Designing a minibinder against a cupin domain

The binder covered a patch of beta strands and adjoining loops where charged side chains lie among hydrophobic ones. This surface belongs to an (S)-ureidoglycine aminohydrolase cupin domain-containing protein from Alphaproteobacteria, and the binder was a three-helix miniprotein of 68 residues. All structures and outcomes here are computed predictions, untested by experiment.

Target sequence: MGEPFFQRVPAAVAGLPLDGYVRPRGFTVASGDPQCRNWRHYLAEEDGVMTSSGLWESTEGAFAFRFEHWEFFHVISGVVVVTPEGGEPMTLRAGDALVMEPGFTGRWEVVETMLKHYVTRLRV

Starting binder: SEELRKEIERLLRTVIRLYDRIGKDSEDAQVLKSLIEEIMKHAAAGNTEEVKKLKRRFLEKLDDVLFT

Structure prediction before any mutation:
């Protein structure tokens, strides 16, 4: 019988190995010149479902996006405004969290450099 | 095996779904396709450990493309 595997997801990025990009690929920059970084600490696949978790950071700017995955995220610092297509903007600050269902489209506006913990799931 | 063949087909369909986001001739698309080709080659040769390694690399790249 195995114990659950534990992986730490730090709440701060100082001293962590960079595992990300300067700008997200696959999202369209709608405004500004946001710079993004990612620190993935967990990635697994089981029965065709890919699960990942880590930290993601973006400086000020905005993206048009279409999420093909499920995501939970929790804002560690900064300010982001998430506006669903056809819906009302939601301002998220440190301590706020959101679940996004697959197929969610809209605008992701980073008003103040933001850092989030995330968990994603995608059927592959 | 049949399970591995179906898995490879799913990976390929996933890459194809990404074309309208990243472009079928983009560097990212080329890397993902190349990894699938290597997976197919090693799967045909029975190189199970290489298939696992390449599949891990493919998933890492896919996650990078989608989320970062």

At the outset, the binder's third helix lay across target Arg40, Leu43, Glu45 and Met50, with further contacts from the other helices and the short C-terminal tail. Each design was made from the best so far, the incumbent, and compared with it. Substitutions always refer to the binder.

The first design put tyrosine in place of Lys61, in the third helix, and predicted affinity rose. The lysine had no steady partner, whereas the tyrosine hydrogen-bonded to target Arg25. That probably outweighed the loss of a hydrogen bond from binder Arg21 to the backbone of target Gly26. Tyr61 was kept.

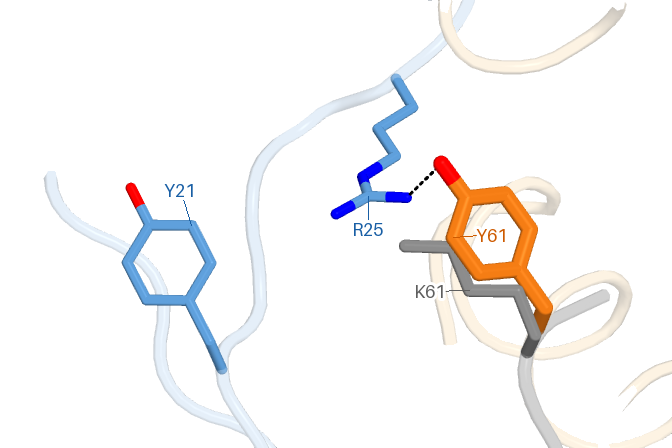
Tyrosine (orange) in place of Lys61 (gray), with target Tyr21 and Arg25 (blue). These views use one predicted model apiece and draw its polar contacts as dashes; some don't hold up in repeat predictions, and the text doesn't count them.

Glycine in place of Arg21, in the first helix, left the modelled interaction about as strong. The arginine had rested against target Gly26 and Glu68 and bonded to the backbone of Arg66, which glycine only grazed. Those contacts apparently added little on balance, though the incumbent stayed.

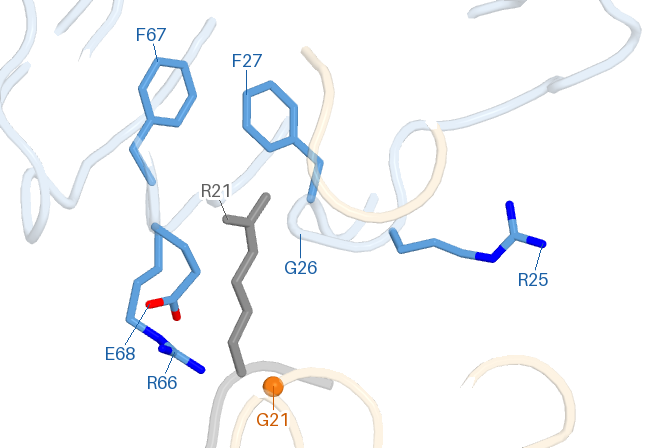
Glycine in place of Arg21, with target Gly26, Arg66 and Glu68.

With aspartate in place of Phe67, in the tail, predicted affinity held level. Ring contacts with target Pro24 and Trp56 gave way to a hydrogen bond with Asn38, while binder Thr68 engaged target Trp56 and Phe67. Gains and losses may have cancelled.

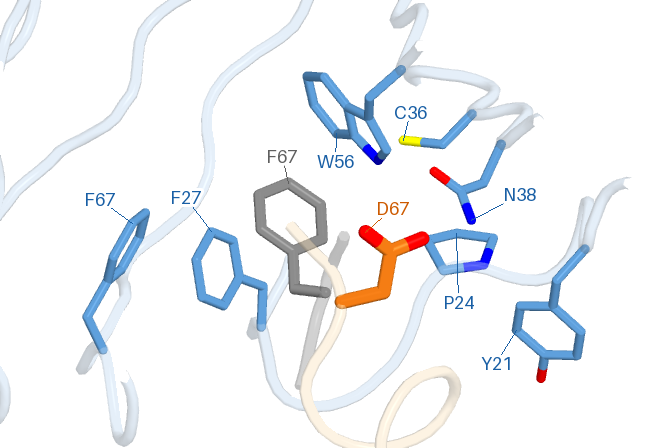
Aspartate in place of Phe67, with target Pro24, Asn38 and Trp56.

Glutamine in place of Phe67, together with leucine in place of Thr68, made the modelled interaction stronger. The threonine had only brushed the target, but leucine settled among target Phe27, Trp56, Phe63, Phe65, Phe67 and Trp108, its backbone bonding to Lys116. The glutamine lay against target Tyr118. Burying a hydrophobic side chain in this aromatic pocket is a plausible explanation, although the two substitutions were not separated. Both were carried forward.

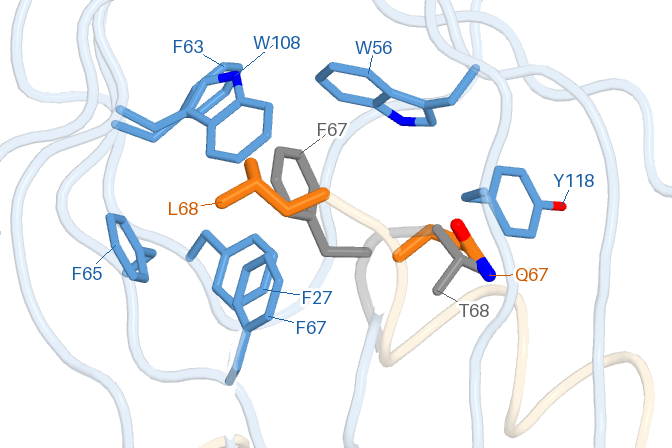
Glutamine in place of Phe67 and leucine in place of Thr68, the old binder overlaid on the new pose, with target Phe27, Trp56, Trp108 and Tyr118.

Predicted affinity fell with phenylalanine in place of both Gln67 and Leu68. The ring at 67 added contacts with target Asn38 and Trp56, but the ring at 68 lacked leucine's contacts with target Trp56 and Phe63 and its backbone bond to Lys116. Adjacent rings may be too bulky to seat the tail well.

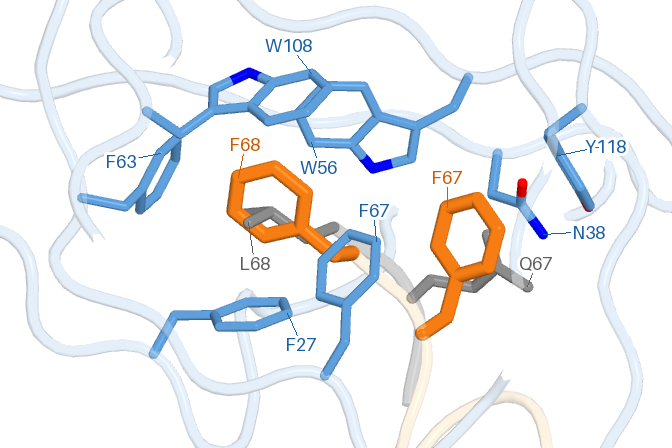
Phenylalanine in place of Gln67 and Leu68, with target Phe27, Asn38, Trp56 and Trp108.

Asparagine in place of Asp25 was expected neither to help nor to hurt. Neither side chain at this loop position made steady contact with the target, and the packing gained along the third helix brought no evident benefit.

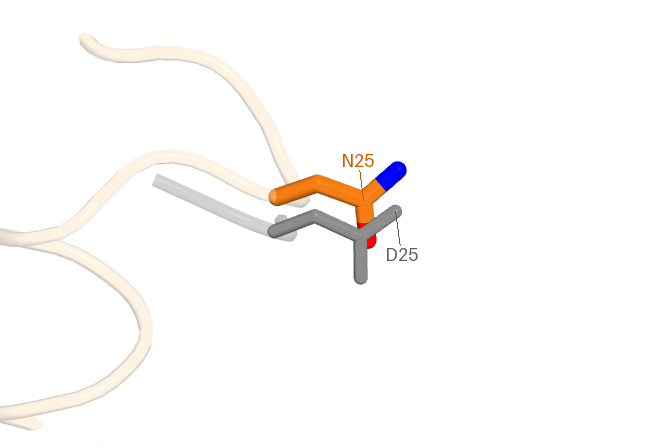
Asparagine in place of Asp25, with no target residue near enough to draw.

Tyrosine in place of Ile22, in the first helix, weakened the modelled interaction. It pressed against target Gly26, which isoleucine had scarcely reached. Meanwhile binder Arg21 left target Phe27 and paired with Glu68, close to the like charge of Arg66. That rearrangement may have contributed, but the contacts give no clear cause.

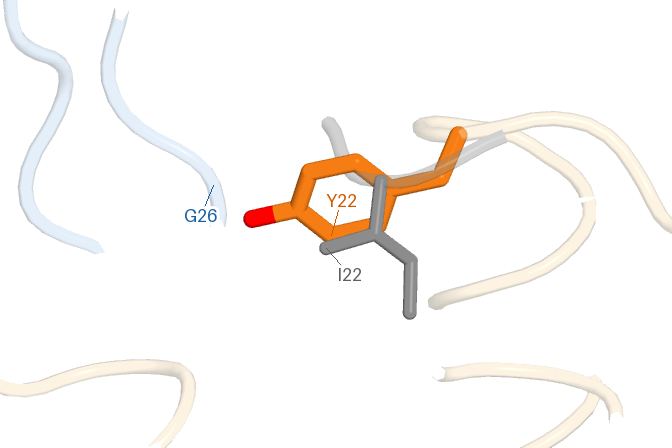
Tyrosine in place of Ile22, with target Gly26.

Arginine in place of Leu59 and glutamate in place of Leu66, both in the third helix, were together expected to hurt. The arginine formed a salt bridge with target Glu45, but binder Lys55 lost its own. The glutamate kept contact with target Leu122 and lost it with Glu68. Charges probably sit less comfortably than leucines beside the target's hydrophobic Met50 and Leu122, though either substitution could be responsible.

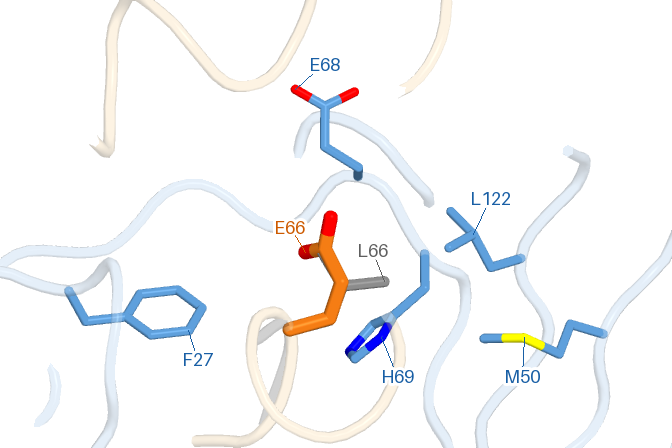
Glutamate in place of Leu66, with target Glu68, His69 and Leu122.

The next design had tyrosine in place of Asp63 and methionine in place of Leu68, and predicted affinity fell sharply. From the third helix, the aspartate had made a salt bridge with target Arg40 and a hydrogen bond with Ser52. Tyrosine exchanged these for hydrogen bonds to target Asn38 and Tyr118, while methionine stayed in the pocket but lost target Trp56. A disrupted polar site, a poorer pocket fit or both could explain the drop.

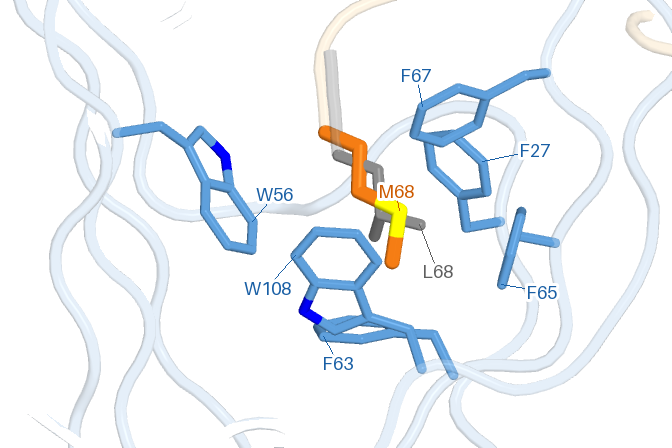
Methionine in place of Leu68, with target Phe27, Trp56, Phe65 and Trp108.

The modelled interaction became much weaker with phenylalanine in place of both Leu59 and Leu62. The rings kept the leucines' partners and also reached target Val124. However, binder Lys55 lost its salt bridge to target Glu45, binder Arg56 its packing against target Leu43, and the tail its bond to target Lys116. The added bulk may have pushed the third helix out of its seat.

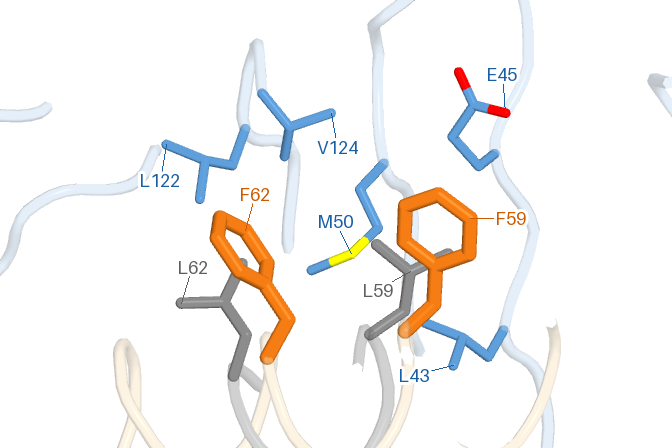
Phenylalanine in place of Leu59 and Leu62, with target Glu45, Met50, Leu122 and Val124.

Leucine in place of Arg10, in the first helix, made no appreciable difference to predicted affinity. The arginine had leaned on target Val124 and leucine hardly reached it, suggesting that this contact was dispensable.

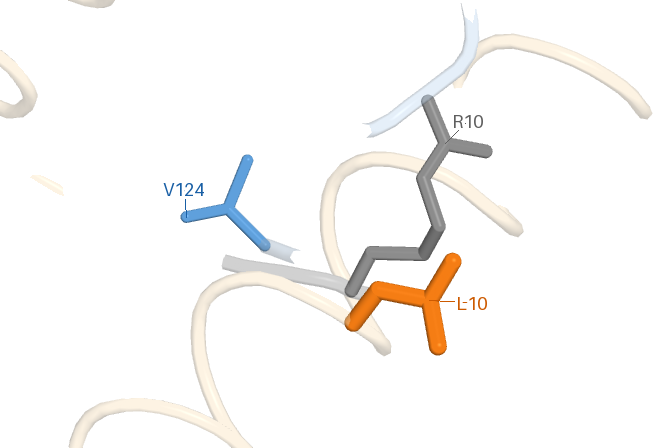
Leucine in place of Arg10, with target Val124.

With tyrosine in place of Arg21, the modelled interaction was essentially unchanged. Tyrosine still touched target Gly26 and Glu68, and bonded to the target backbone at Arg25 instead of Arg66. As with glycine, the position appeared tolerant.

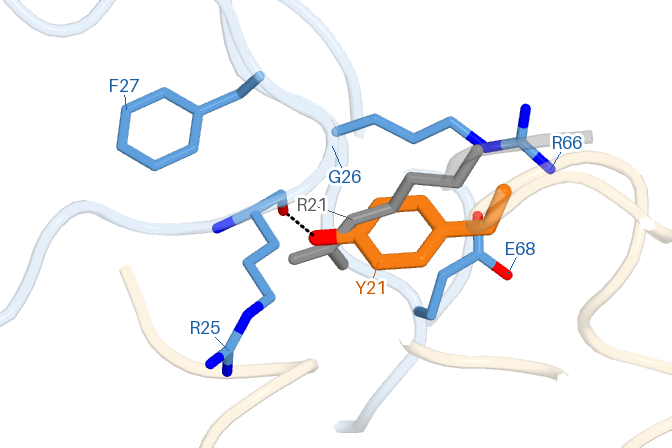
Tyrosine in place of Arg21, with target Arg25, Gly26, Arg66 and Glu68.

Isoleucine in place of Asp63 lowered predicted affinity. It lay against target Met50 and His69 but could not replace aspartate's bonds to target Arg40 and Ser52, and binder Leu62 slipped off target Met50. This spot seems to need a polar side chain.

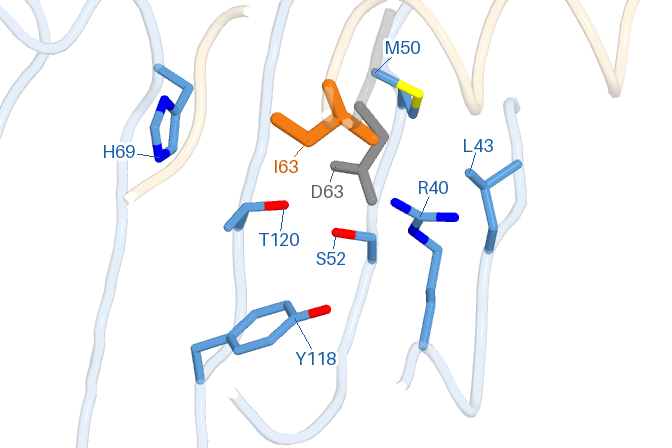
Isoleucine in place of Asp63, with target Arg40, Met50, Ser52 and His69.

Isoleucine in place of Leu66, at the end of the third helix, was expected to help. It kept contact with target Leu122 and shifted from target Glu68 to His69, with which its backbone also formed a hydrogen bond. Binder Arg21 and Arg56 gained salt bridges to target Glu68 and Glu3, respectively. Branching nearer the backbone may fit this corner better, and the design became the incumbent.

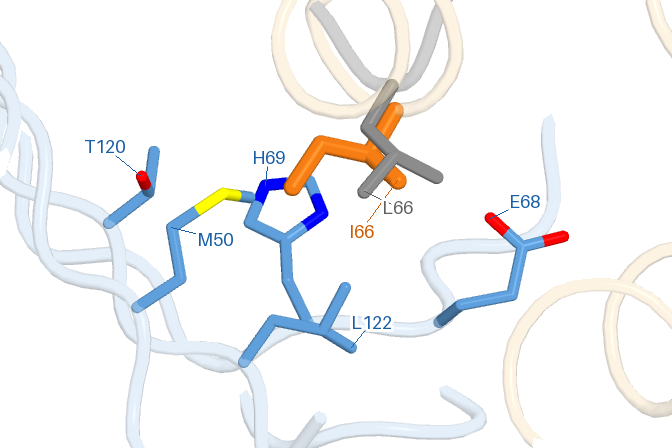
Isoleucine in place of Leu66, with target Glu68, His69 and Leu122.

Predicted affinity fell with asparagine in place of Thr14, in the first helix. Threonine had sat against target Val124, whereas asparagine only skimmed target Leu122, Arg123 and Val124. The longer, polar amide probably fitted poorly against the target's chain end.

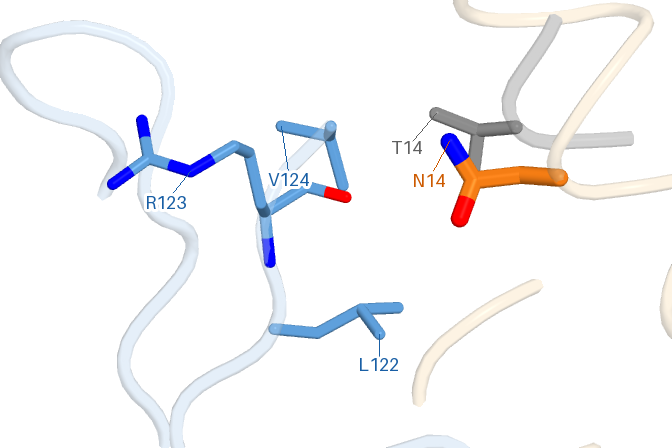
Asparagine in place of Thr14, with target Leu122, Arg123 and Val124.

Glutamine in place of Asp63 left predicted affinity about where it was. The salt bridge disappeared, but glutamine hydrogen-bonded to target Arg40, Asn38 and Tyr118. Set beside isoleucine and tyrosine, neither of which bonded to that arginine, this suggests that a polar link to it matters more than a negative charge. Asp63 stayed.

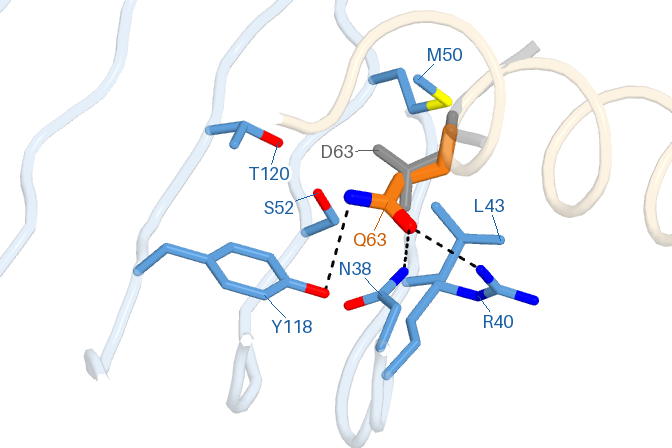
Glutamine in place of Asp63, with target Asn38, Arg40, Ser52 and Tyr118.

Serine in place of Thr14 had little effect on the modelled interaction. Unlike asparagine, it preserved the packing against target Val124, consistent with a preference for small side chains. The backbone bond from binder Ile66 to target His69 vanished without evident cost, so it may not be essential.

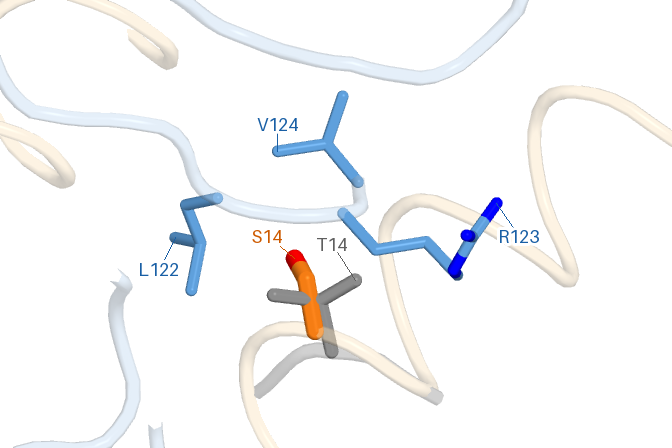
Serine in place of Thr14, with target Leu122, Arg123 and Val124.

Valine in place of Gln67 was expected to hurt. It retained contact with target Tyr118 and added Trp56, but binder Ile66 and Arg56 lost their bonds to target His69 and Glu3. The serine design had tolerated those same losses, so the contacts leave the result unexplained. Perhaps the branched valine constrained the tail.

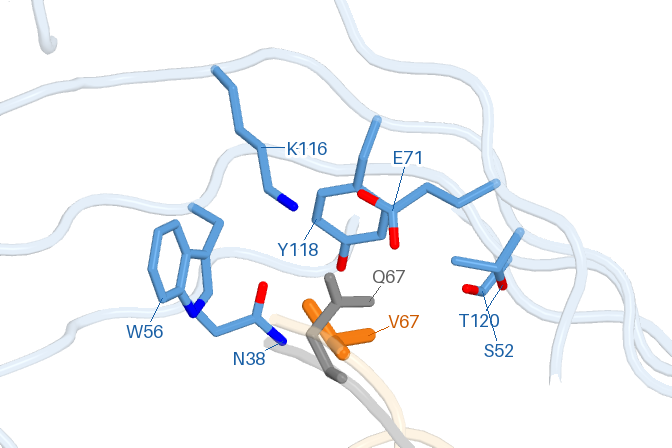
Valine in place of Gln67, with target Trp56 and Tyr118.

Tryptophan in place of Arg10, combined with tyrosine in place of Glu60, made the modelled interaction far weaker. Tryptophan gained packing against target Gly48 and Val124, and tyrosine kept glutamate's contacts with target Arg40 and Leu43, but binder Arg21 and Arg56 lost their salt bridges. Extra bulk, or removing a negative charge beside target Arg40, could be the cause; the pair cannot be disentangled.

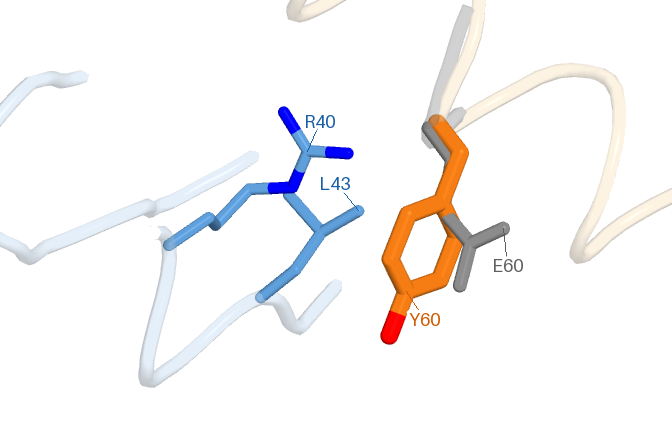
Tyrosine in place of Glu60, with target Arg40 and Leu43.

The best design overall carried tyrosine in place of Lys61, isoleucine in place of Leu66, glutamine in place of Phe67 and leucine in place of Thr68. Its predicted affinity was far above that of the starting binder, and its interface was modelled with confidence.

Final binder: SEELRKEIERLLRTVIRLYDRIGKDSEDAQVLKSLIEEIMKHAAAGNTEEVKKLKRRFLEYLDDVIQL

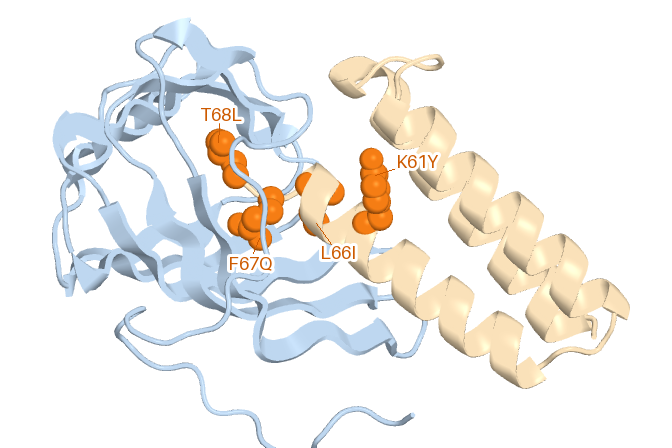
The final complex, with the target pale blue, the binder pale orange and side chains that differ from the start as orange spheres.

For this target, the predictions favor an interface carried by the binder's third helix and tail. They favor leucine at 68 in the aromatic pocket, paired with glutamine at 67, along with isoleucine at 66 against target His69 and Leu122 and tyrosine at 61 beside target Arg25. Position 63 appears to need a polar partner for target Arg40, either aspartate or glutamine, while leucines at 59 and 62 suit the surface around target Met50. In the first helix, threonine or serine suits position 14, and position 21 is permissive.

The predictions argue against isoleucine at 63, valine at 67, asparagine at 14, tyrosine at 22, and charges at 59 and 66 together. Every design that introduced a large aromatic residue as part of a double substitution had lower predicted affinity, even when it gained contacts, so fit seems to matter more on this surface than bulk.